Q: What chemical problem does this site pose for a binder?

A: The target is an SCP2 sterol-binding domain-containing protein from Deinococcus. The site is largely helical, with greasy methionine, leucine and isoleucine side chains beside serines and arginines. A binder has to cover the nonpolar surface without leaving polar groups buried and unpaired. Every structure and outcome here reflects a computer's prediction of the interface, with no laboratory measurement behind it.

Q: The target sequence is: MSPYRDAAHLQAILERVFRRGYAGDEAGLILRQRLAVAFVISDPDLHARVDGRDGQTVQVTFGPEAASLPADLTFRMAGDAAHPFWLGELNPMTAMTQGRLRIGGSLIRAIALSPTLPHLQRAYREEYAASPGRETVR

The starting nanobody is: QVQLVEYGGGSVQAGGYLRLSCVASGSTSSILAYGWYRQAPGKERELVASILSLGIREYADSVKGRFTISRDNAKNTVYLQMNSLKPEDTAVYYCAAITGWGSAKEYWGQGTQVTVSS

A model of the two together, with the target as the first chain:
């Protein structure tokens, strides 16, 4: 049913994804725009925050620490939407219309930041394949 | 490839109004959103208003109720109606266009000066 065993499973995957995804040149966009981006997942519950606000380094936090800090953009979704989103299978505009994705903050800013997504999604596909949920293997 | 040109900047007294226009040319069918940004001397560029292809409009808190973004698709033109202008609105105003989700490219105009005197 759930693509994730629990919040720790999801966090481990996203830690590796963000480490790969914000290495090198891909960090440039969030740093140039000095943005903090939050991902708020339910079922399992997980708050993740990617912080480029100092313009120099990307910092990633999870859990209550992440939830206590402000974000310029927030992506809210349940785990069953988070999985196809990170796989690159969920159209964000359709998902918002269906109530499966809510974006807090400026939509034009979210679109402008979206060129970082394909690289993150490639990392996600690889990292999830290396550590799948119990039900994704036949 | 998209080119953007802003029109309508100028000087007005506080309480006055101006209407900015942004004319787009080139591959305009690929544009997902337009935005108006402004940059005052010594400050970072900030989003003022945006309009998405679906008609969703967004405004910075500082301009809500005073500014209105709109567009005329037949003319490939986006407007910013600025009412009840304040000296704090003094800035260079830029039009931007953003294409696509996931592969977005940003296109910018050259900017138009708006000066509001008290």
């Amino acid at each position: 049913m759930s693509p994730y065993r629990d919040a720790a499973h999801l966090q481990a995957i996203l830690e590796r994804v963000f480490r790969r995804g914000y290495a090198g040149d891909e960090a440039g966009l969030i740093l140039r725009q000095r943005l903090a981006v939050a991902f708020v997942i339910s079922d399992p519950d997980l708050h993740a925050r990617v912080d480029g606000r100092d313009g120099q380094t990307v910092q990633v936090t999870f859990g209550p620490e992440a939830a206590s800090l402000p974000a310029d953009l927030t992506f809210r979704m349940a785990g069953d939407a988070a999985h196809p989103f990170w796989l690159g299978e969920l159209n964000p505009m359709t998902a918002m219309t269906q109530g499966r994705l809510r974006i807090g903050g400026s939509l034009i800013r979210a679109i402008a930041l979206s060129p970082t997504l394909p690289h993150l999604q490639r990392a996600y596909r690889e990292e999830y394949a290396a550590s799948p949920g119990r039900e994704t293997v036949r | 490839q998209v080119q953007l040109v802003e029109y309508g900047g100028g000087s007005v007294q506080a309480g006055g109004y101006l209407r900015l226009s942004c004319v787009a040319s080139g591959s305009t069918s690929s544009i997902l959103a337009y935005g108006w940004y402004r940059q005052a001397p010594g400050k970072e560029r900030e989003l003022v208003a945006s309009i998405l292809s679906l008609g969703i409009r967004e405004y910075a808190d500082s301009v809500k109720g005073r500014f209105t973004i709109s567009r005329d698709n037949a003319k490939n033109t986006v407007y910013l109606q600025m009412n009840s202008l304040k000296p704090e609105d003094t800035a260079v105003y830029y039009c931007a266009a953003i294409t696509g989700w996931g592969s977005a490219k940003e296109y910018w105009g050259q900017g138009t000066q708006v000066t509001v005197s008290s």

Numbering runs sequentially along each chain, without an antibody scheme, and changes always refer to the binder. What does Ala104Met do? This CDR3 alanine rests against target Ile111 and Pro115.

A: The design is predicted to bind worse than the start and has no reliable pose. A long side chain may not fit so close to the target helix.

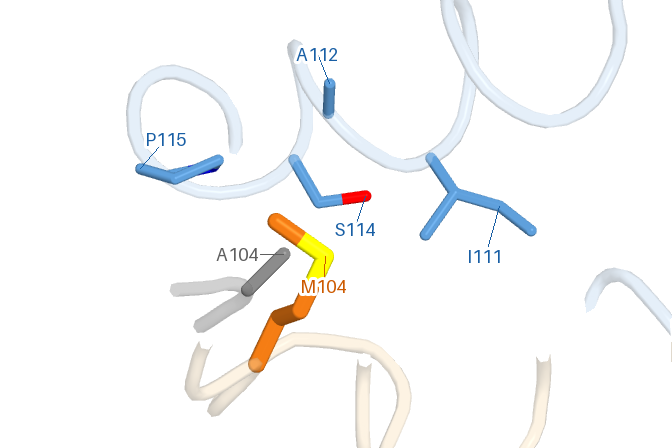
Ala104Met near target Ile111 and Pro115, with the old side chain gray, the new one orange and target residues blue. Dashes in these pictures mark polar contacts in a single prediction; the text counts only contacts that most of the models share.

Q: And Ala104Gln, at the same contact with target Ile111 and Pro115?

A: Predicted binding is again reduced, with the pose uncertain. Since both a greasy and a polar replacement lose ground, size is the likelier problem. Alanine stays.

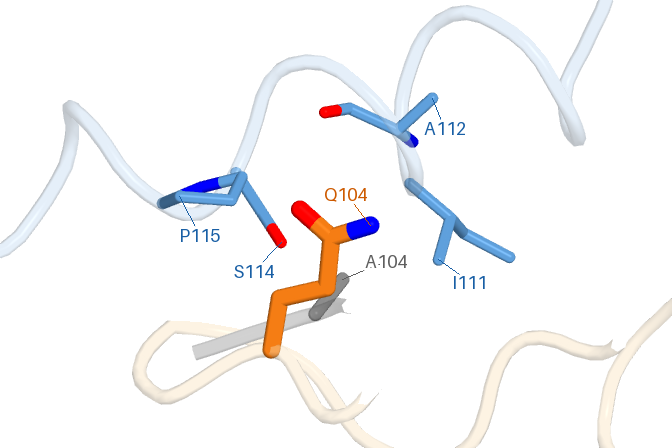
Ala104Gln beside target Ile111, Ala112, Ser114 and Pro115.

Q: What about Leu52Met/Leu54Met/Trp101Leu/Gly102Asp? Leu52 contacts target Leu107 and Ile111, and Leu54 grazes target Met93. Trp101 fills a patch including target Phe75, Met93 and Ile111, while the Gly102 backbone hydrogen-bonds to target Ser114.

A: It underperforms the start in silico, and no dependable pose emerges. Shrinking the tryptophan or adding charge beside it could be responsible, but the changes cannot be separated.

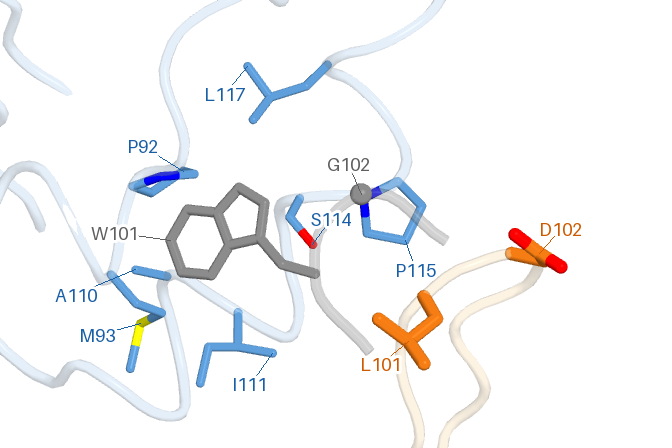
Trp101Leu/Gly102Asp near target Met93, Ile111 and Ser114.

Q: How does Ile51Thr/Leu54Asn fare? In CDR2, Ile51 has no consistent target contact, and Leu54 only brushes target Met93.

A: The modelled interface improves, making this the current lead. Asn54 sits more closely against target Met93, Thr51 stays out of steady contact, and binder Glu58 loses its hydrogen bond to target Ser106. These contacts do not clearly explain the gain.

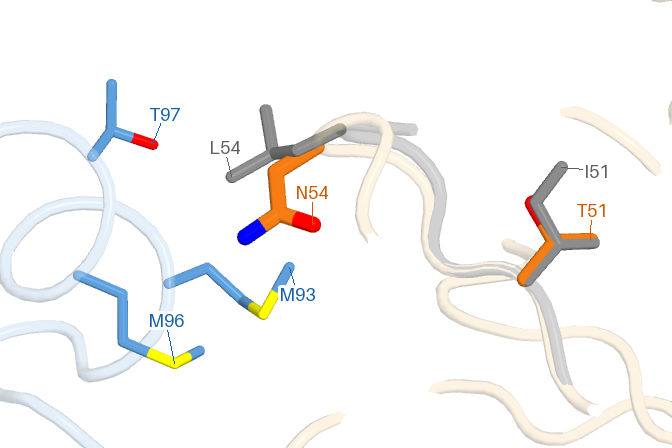
Ile51Thr/Leu54Asn with target Met93, Met96 and Thr97.

Q: And Gly35Asp? The glycine makes only glancing contact with target Ile108.

A: It is predicted to be helpful and joins the current lead. Asp35 hydrogen-bonds to target Ser106 and lies against Ile108. In the binder's framework, Tyr37 also bonds to that serine, and Leu47 moves from target Ile108 to Gly105 and Ser106. Binder Ala33 and Ser50 leave Ile108 too. Giving the serine polar partners probably anchors the target loop, outweighing the lost packing.

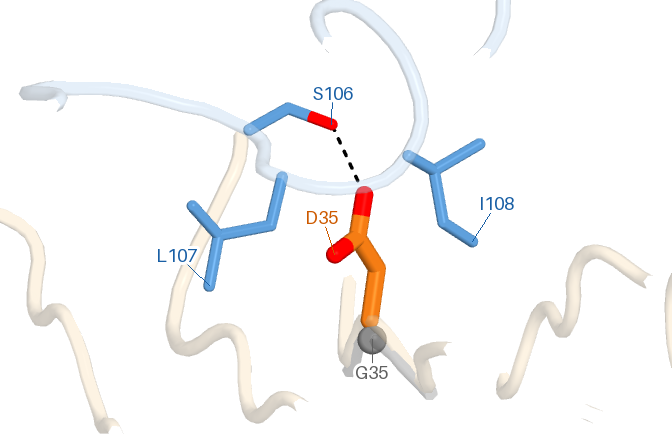
Gly35Asp next to target Ser106, Leu107 and Ile108.

Q: What happens with Trp101Tyr/Ser103Asn? Trp101 now lies against target Met93, Ile111 and Ser114, and Ser103 has no regular partner.

A: This design is predicted to bind better and becomes the current lead. Tyr101 touches the same residues only lightly, and Asn103 finds no lasting contact. The contacts leave the gain unexplained, though the large tryptophan appears dispensable here.

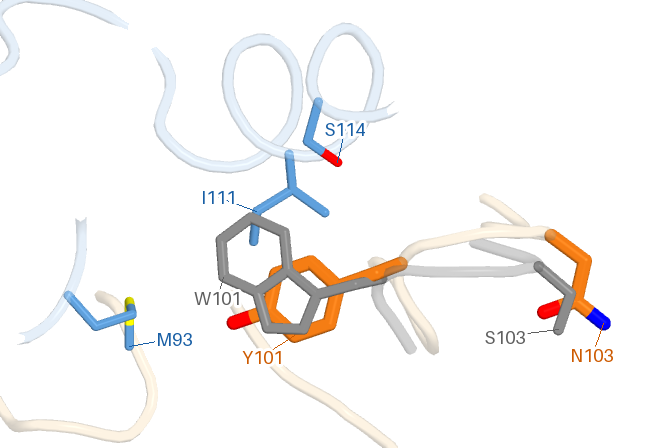
Trp101Tyr/Ser103Asn near target Met93, Ile111 and Ser114.

Q: How about Leu32Ile/Asp35Gly/Glu58Lys/Tyr101Phe? Leu32 contacts target Ile111, Asp35 bonds to target Ser106, and Tyr101 skims its patch. Glu58 now forms a salt bridge with target Arg102 and rests on Ile103.

A: Predicted binding is sharply reduced, and the binder has no trustworthy placement. Removing the aspartate's hydrogen bond and facing an arginine with a lysine are both plausible causes.

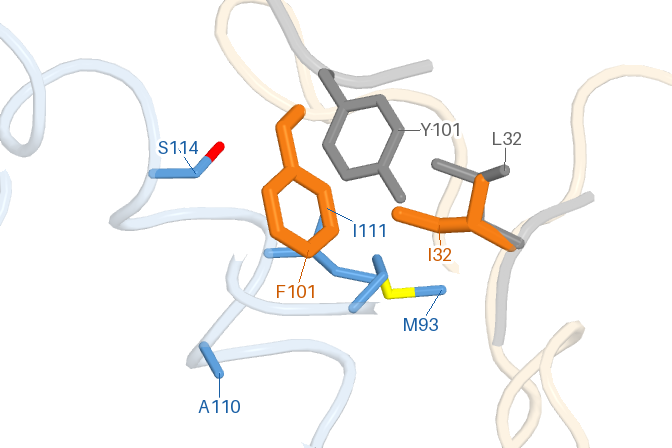
Leu32Ile/Tyr101Phe with target Met93, Ala110, Ile111 and Ser114.

Q: And Asp35Thr/Glu58Thr/Ile98Val/Glu106Thr? Asp35 and Glu58 pair with target Ser106 and Arg102. Ile98 covers target Ile108, Ile111 and Ala112, and binder Glu106 also meets Ile108.

A: The modelled interface deteriorates badly, leaving no credible pose. Threonine lacks the acids' charge and valine has less reach than isoleucine, so polar and nonpolar contacts may weaken together.

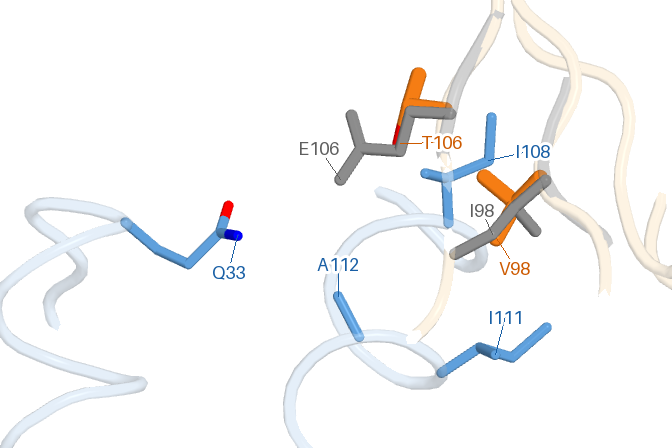
Ile98Val/Glu106Thr around target Gln33, Ile108, Ile111 and Ala112.

Q: What does Gly100Phe/Tyr101Val do? Gly100 grazes target Ile111, and Tyr101 lightly touches target Met93, Ile111 and Ser114.

A: It is predicted to bind much worse than the current lead. Phe100 reaches target Ser114, but Val101 loses steady contact. Moving the ring one position earlier apparently does not replace the tyrosine, or the loop may need glycine's flexibility.

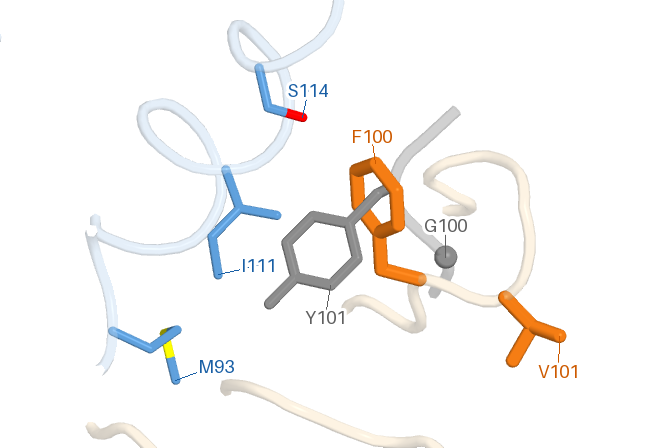
Gly100Phe/Tyr101Val beside target Met93, Ile111 and Ser114.

Q: What about Asp35Gly/Thr51Ile/Ile98Leu/Gly102Tyr? Asp35 bonds to target Ser106, and Ile98 spans target Ile108, Ile111 and Ala112. Thr51 and Gly102 just brush target Leu107 and Pro115, respectively.

A: The design underperforms by a wide margin in silico. The pose shifts, and Tyr102 reaches target Leu117 and Pro118 and hydrogen-bonds to Gln121. However, Leu98 misses target Ala112, and binder positions 35, 37 and 47 all release target Ser106. The new contacts seem a poor trade for that anchor.

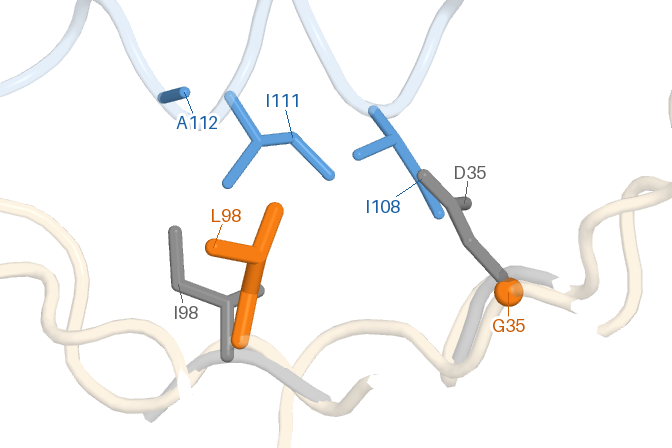
Asp35Gly/Ile98Leu near target Ile108, Ile111 and Ala112.

Q: And Ala33Met/Glu58Asp? Ala33 sits against target Leu107, while Glu58 contacts target Arg102 and Ile103.

A: The pair is predicted to be very harmful. The binder lands elsewhere, with Met33 on target Glu15 and Asp58 salt-bridged to target Arg5 but close to the like-charged Asp6. Crowding at 33 or a shorter reach at 58 may disfavor the original site.

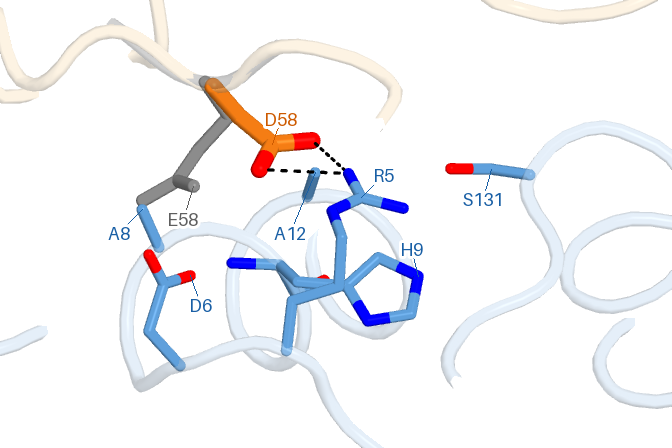
Glu58Asp among target Arg5, Asp6, Ala8, His9 and Ala12.

Q: How does Asp35Gly/Asn54Leu/Tyr101Trp/Gly102Tyr compare? Asp35 bonds to target Ser106 and Asn54 contacts target Met93. Tyr101 lightly meets target Met93, Ile111 and Ser114, and Gly102 grazes target Pro115.

A: Predicted binding is greatly reduced. In a shifted pose, Leu54 reaches target Met96, Trp101 covers a broad hydrophobic patch, and Tyr102 bonds to target Gln121. Yet the hydrogen bonds to target Ser106 vanish again, which suggests that extra aromatic packing does not make up for them.

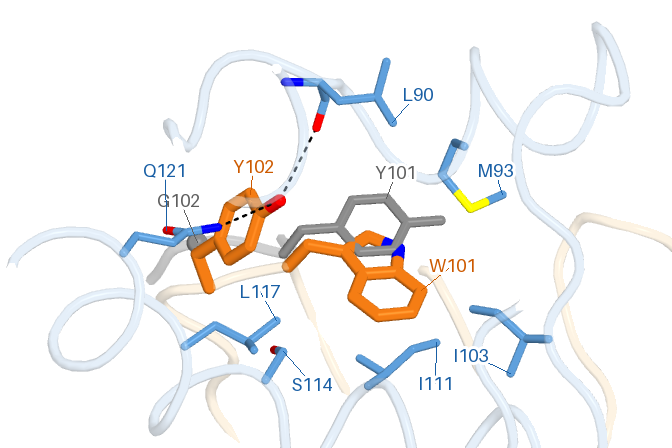
Tyr101Trp/Gly102Tyr with target Leu90, Met93, Ile111, Ser114 and Gln121.

Q: What of Ala33Met alone, where the alanine meets target Leu107?

A: It is predicted to bind far worse, with no convincing pose. Methionine probably overfills the space beside the leucine. It could also account for the loss with Ala33Met/Glu58Asp, so the aspartate's own effect remains unknown.

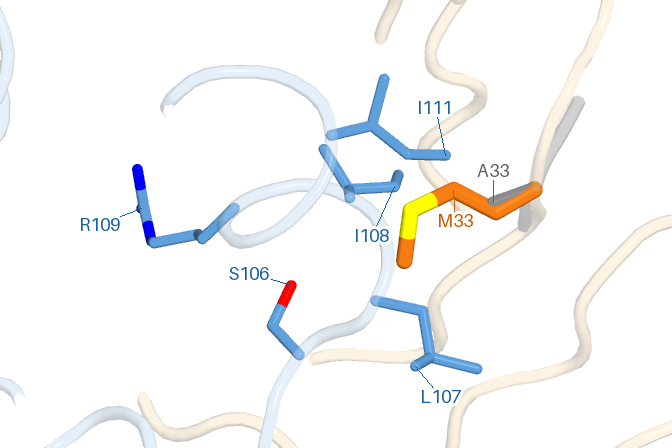
Ala33Met near target Ser106, Leu107, Ile108 and Ile111.

Q: And Ser50Ala/Gly102Ala? Ser50 lies against target Leu107 and hydrogen-bonds to its backbone, while Gly102 skims target Pro115.

A: The modelled interface deteriorates severely, and the placement becomes uncertain. Losing the hydroxyl may leave a target backbone group unpaired, although alanine at 102 could also strain CDR3.

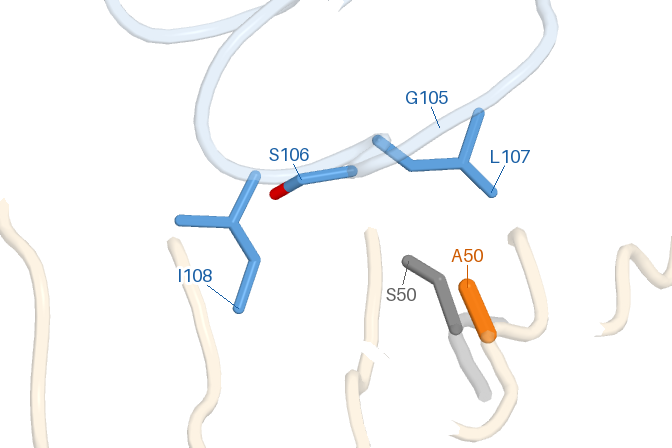
Ser50Ala beside target Gly105, Ser106, Leu107 and Ile108.

Q: What does Ser30Gly/Leu32Lys/Thr51Tyr/Ser53Thr do? Neither serine has a steady target contact, Leu32 rests on target Ile111, and Thr51 grazes target Leu107.

A: It outperforms the current lead in silico and replaces it. Lys32 and Tyr51 only brush target Ile111 and Leu107, respectively, Gly30 and Thr53 make no lasting contact, and binder Asn54 loses its packing against target Met93. The contacts offer no explanation, though the loops' own shape may benefit.

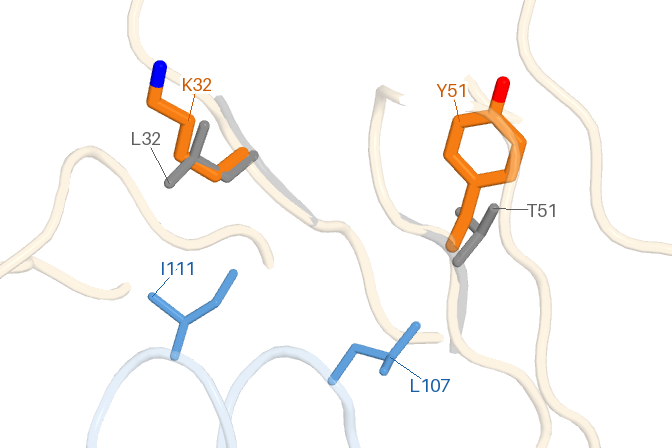
Leu32Lys/Thr51Tyr near target Leu107 and Ile111.

Q: How about Lys32Arg/Ile98Arg/Gly100Arg/Tyr101Ser? All of these positions meet target Ile111, Lys32 and Gly100 only faintly, and Ile98 also covers target Ile108 and Ala112.

A: Predicted binding is drastically reduced, and no pose is well supported. The design removes nonpolar cover and crowds bulky positive charges against a greasy helix near target Arg109, which is probably costly.

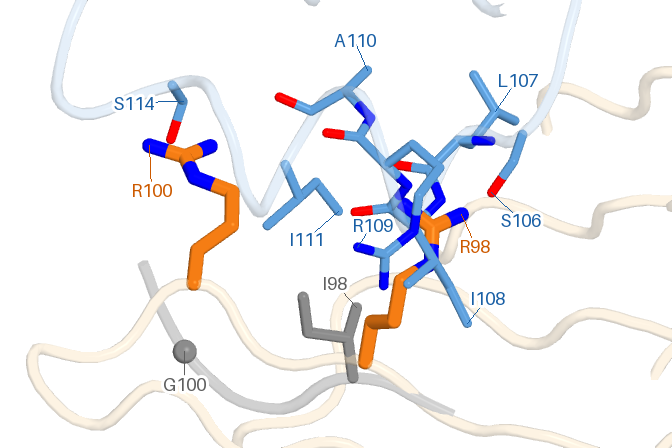
Ile98Arg/Gly100Arg around target Ile108, Arg109, Ile111 and Ser114.

Q: And Ser50Gly/Ile56Pro/Gly100Lys/Glu106Arg? Ser50 bonds to the backbone of target Leu107, Ile56 contacts target Met96, and Gly100 grazes target Ile111. Glu106 rests on target Ile108 and forms a salt bridge with Arg109.

A: This combination is predicted to be very harmful. The binder moves to another surface, where its Arg106 pairs with target Glu127 but sits near the like-charged Arg16. Charge reversal opposite target Arg109 and loss of the Ser50 hydrogen bond may both drive it from the original site.

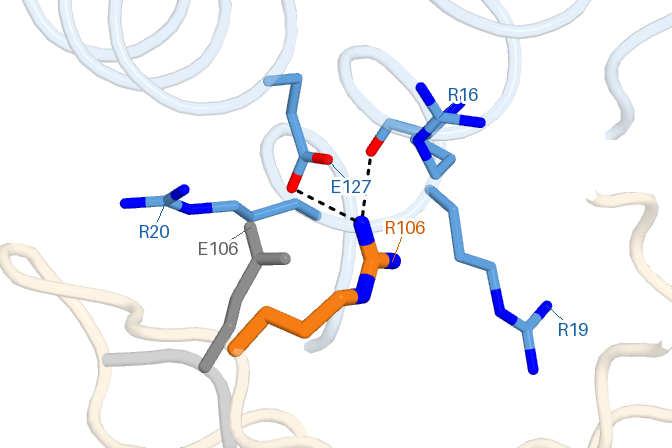
Glu106Arg among target Arg16, Arg19, Arg20 and Glu127.

Q: What happens with Asp35Gly/Glu58Gln? Asp35 contacts target Ser106 and Ile108, and Glu58 lies along target Arg102 and Ile103, salt-bridging the arginine.

A: The design is predicted to bind much worse. The pose shifts, and Gln58 bonds to the backbone of target Gly105 and Leu107. The salt bridge is gone, as are the bonds from binder positions 35 and 37 to target Ser106. The substitute bonds apparently fail to compensate, though the cost cannot be split between the changes.

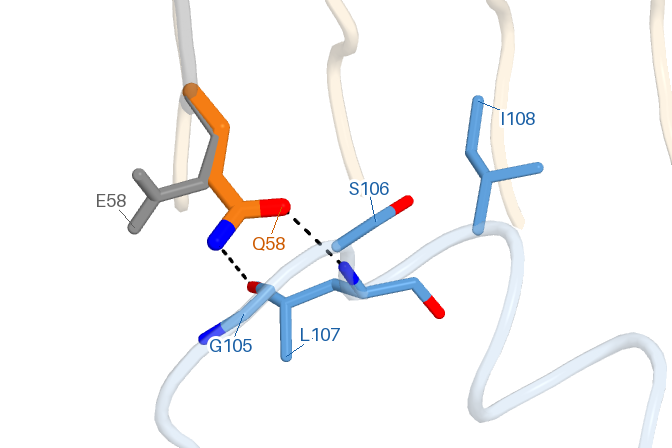
Asp35Gly/Glu58Gln, showing Gln58 by target Gly105, Ser106, Leu107 and Ile108.

Q: Which design is best overall?

A: The one carrying Ser30Gly/Leu32Lys/Gly35Asp/Ile51Tyr/Ser53Thr/Leu54Asn/Trp101Tyr/Ser103Asn. It is predicted to bind far better than the start, and its interface is modelled with confidence.

Its sequence is: QVQLVEYGGGSVQAGGYLRLSCVASGSTSGIKAYDWYRQAPGKERELVASYLTNGIREYADSVKGRFTISRDNAKNTVYLQMNSLKPEDTAVYYCAAITGYGNAKEYWGQGTQVTVSS

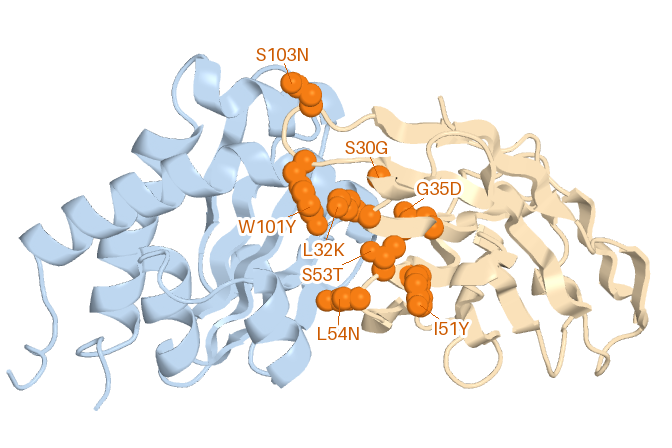
The final complex, with the target pale blue, the binder pale orange and side chains that differ from the start as orange spheres.

Q: So what does this target want from a binder?

A: The predictions favor a polar anchor on the target's loop, with binder Asp35 and Tyr37 bonding to target Ser106, Ser50 bonding to the Leu107 backbone, and Leu47 alongside. Asp35 has the clearest support, since it helps as a lone change and every design removing it fares much worse.

Around that anchor, they favor nonpolar cover from binder Ile98 and Tyr101 over the helix bearing target Ile111, and from Leu52 and Ile56 over the target's methionines. Binder Glu58 and Glu106 supply negative charge opposite target Arg102 and Arg109. The evidence for these positions comes only from modelled contacts and combined changes.

The predictions favor keeping alanine at binder positions 33 and 104, where the longer side chains tried are harmful by themselves. More tentatively, they argue against removing or reversing the acidic charges, placing arginines over the greasy helix, or trading the Ser106 anchor for more aromatic contact.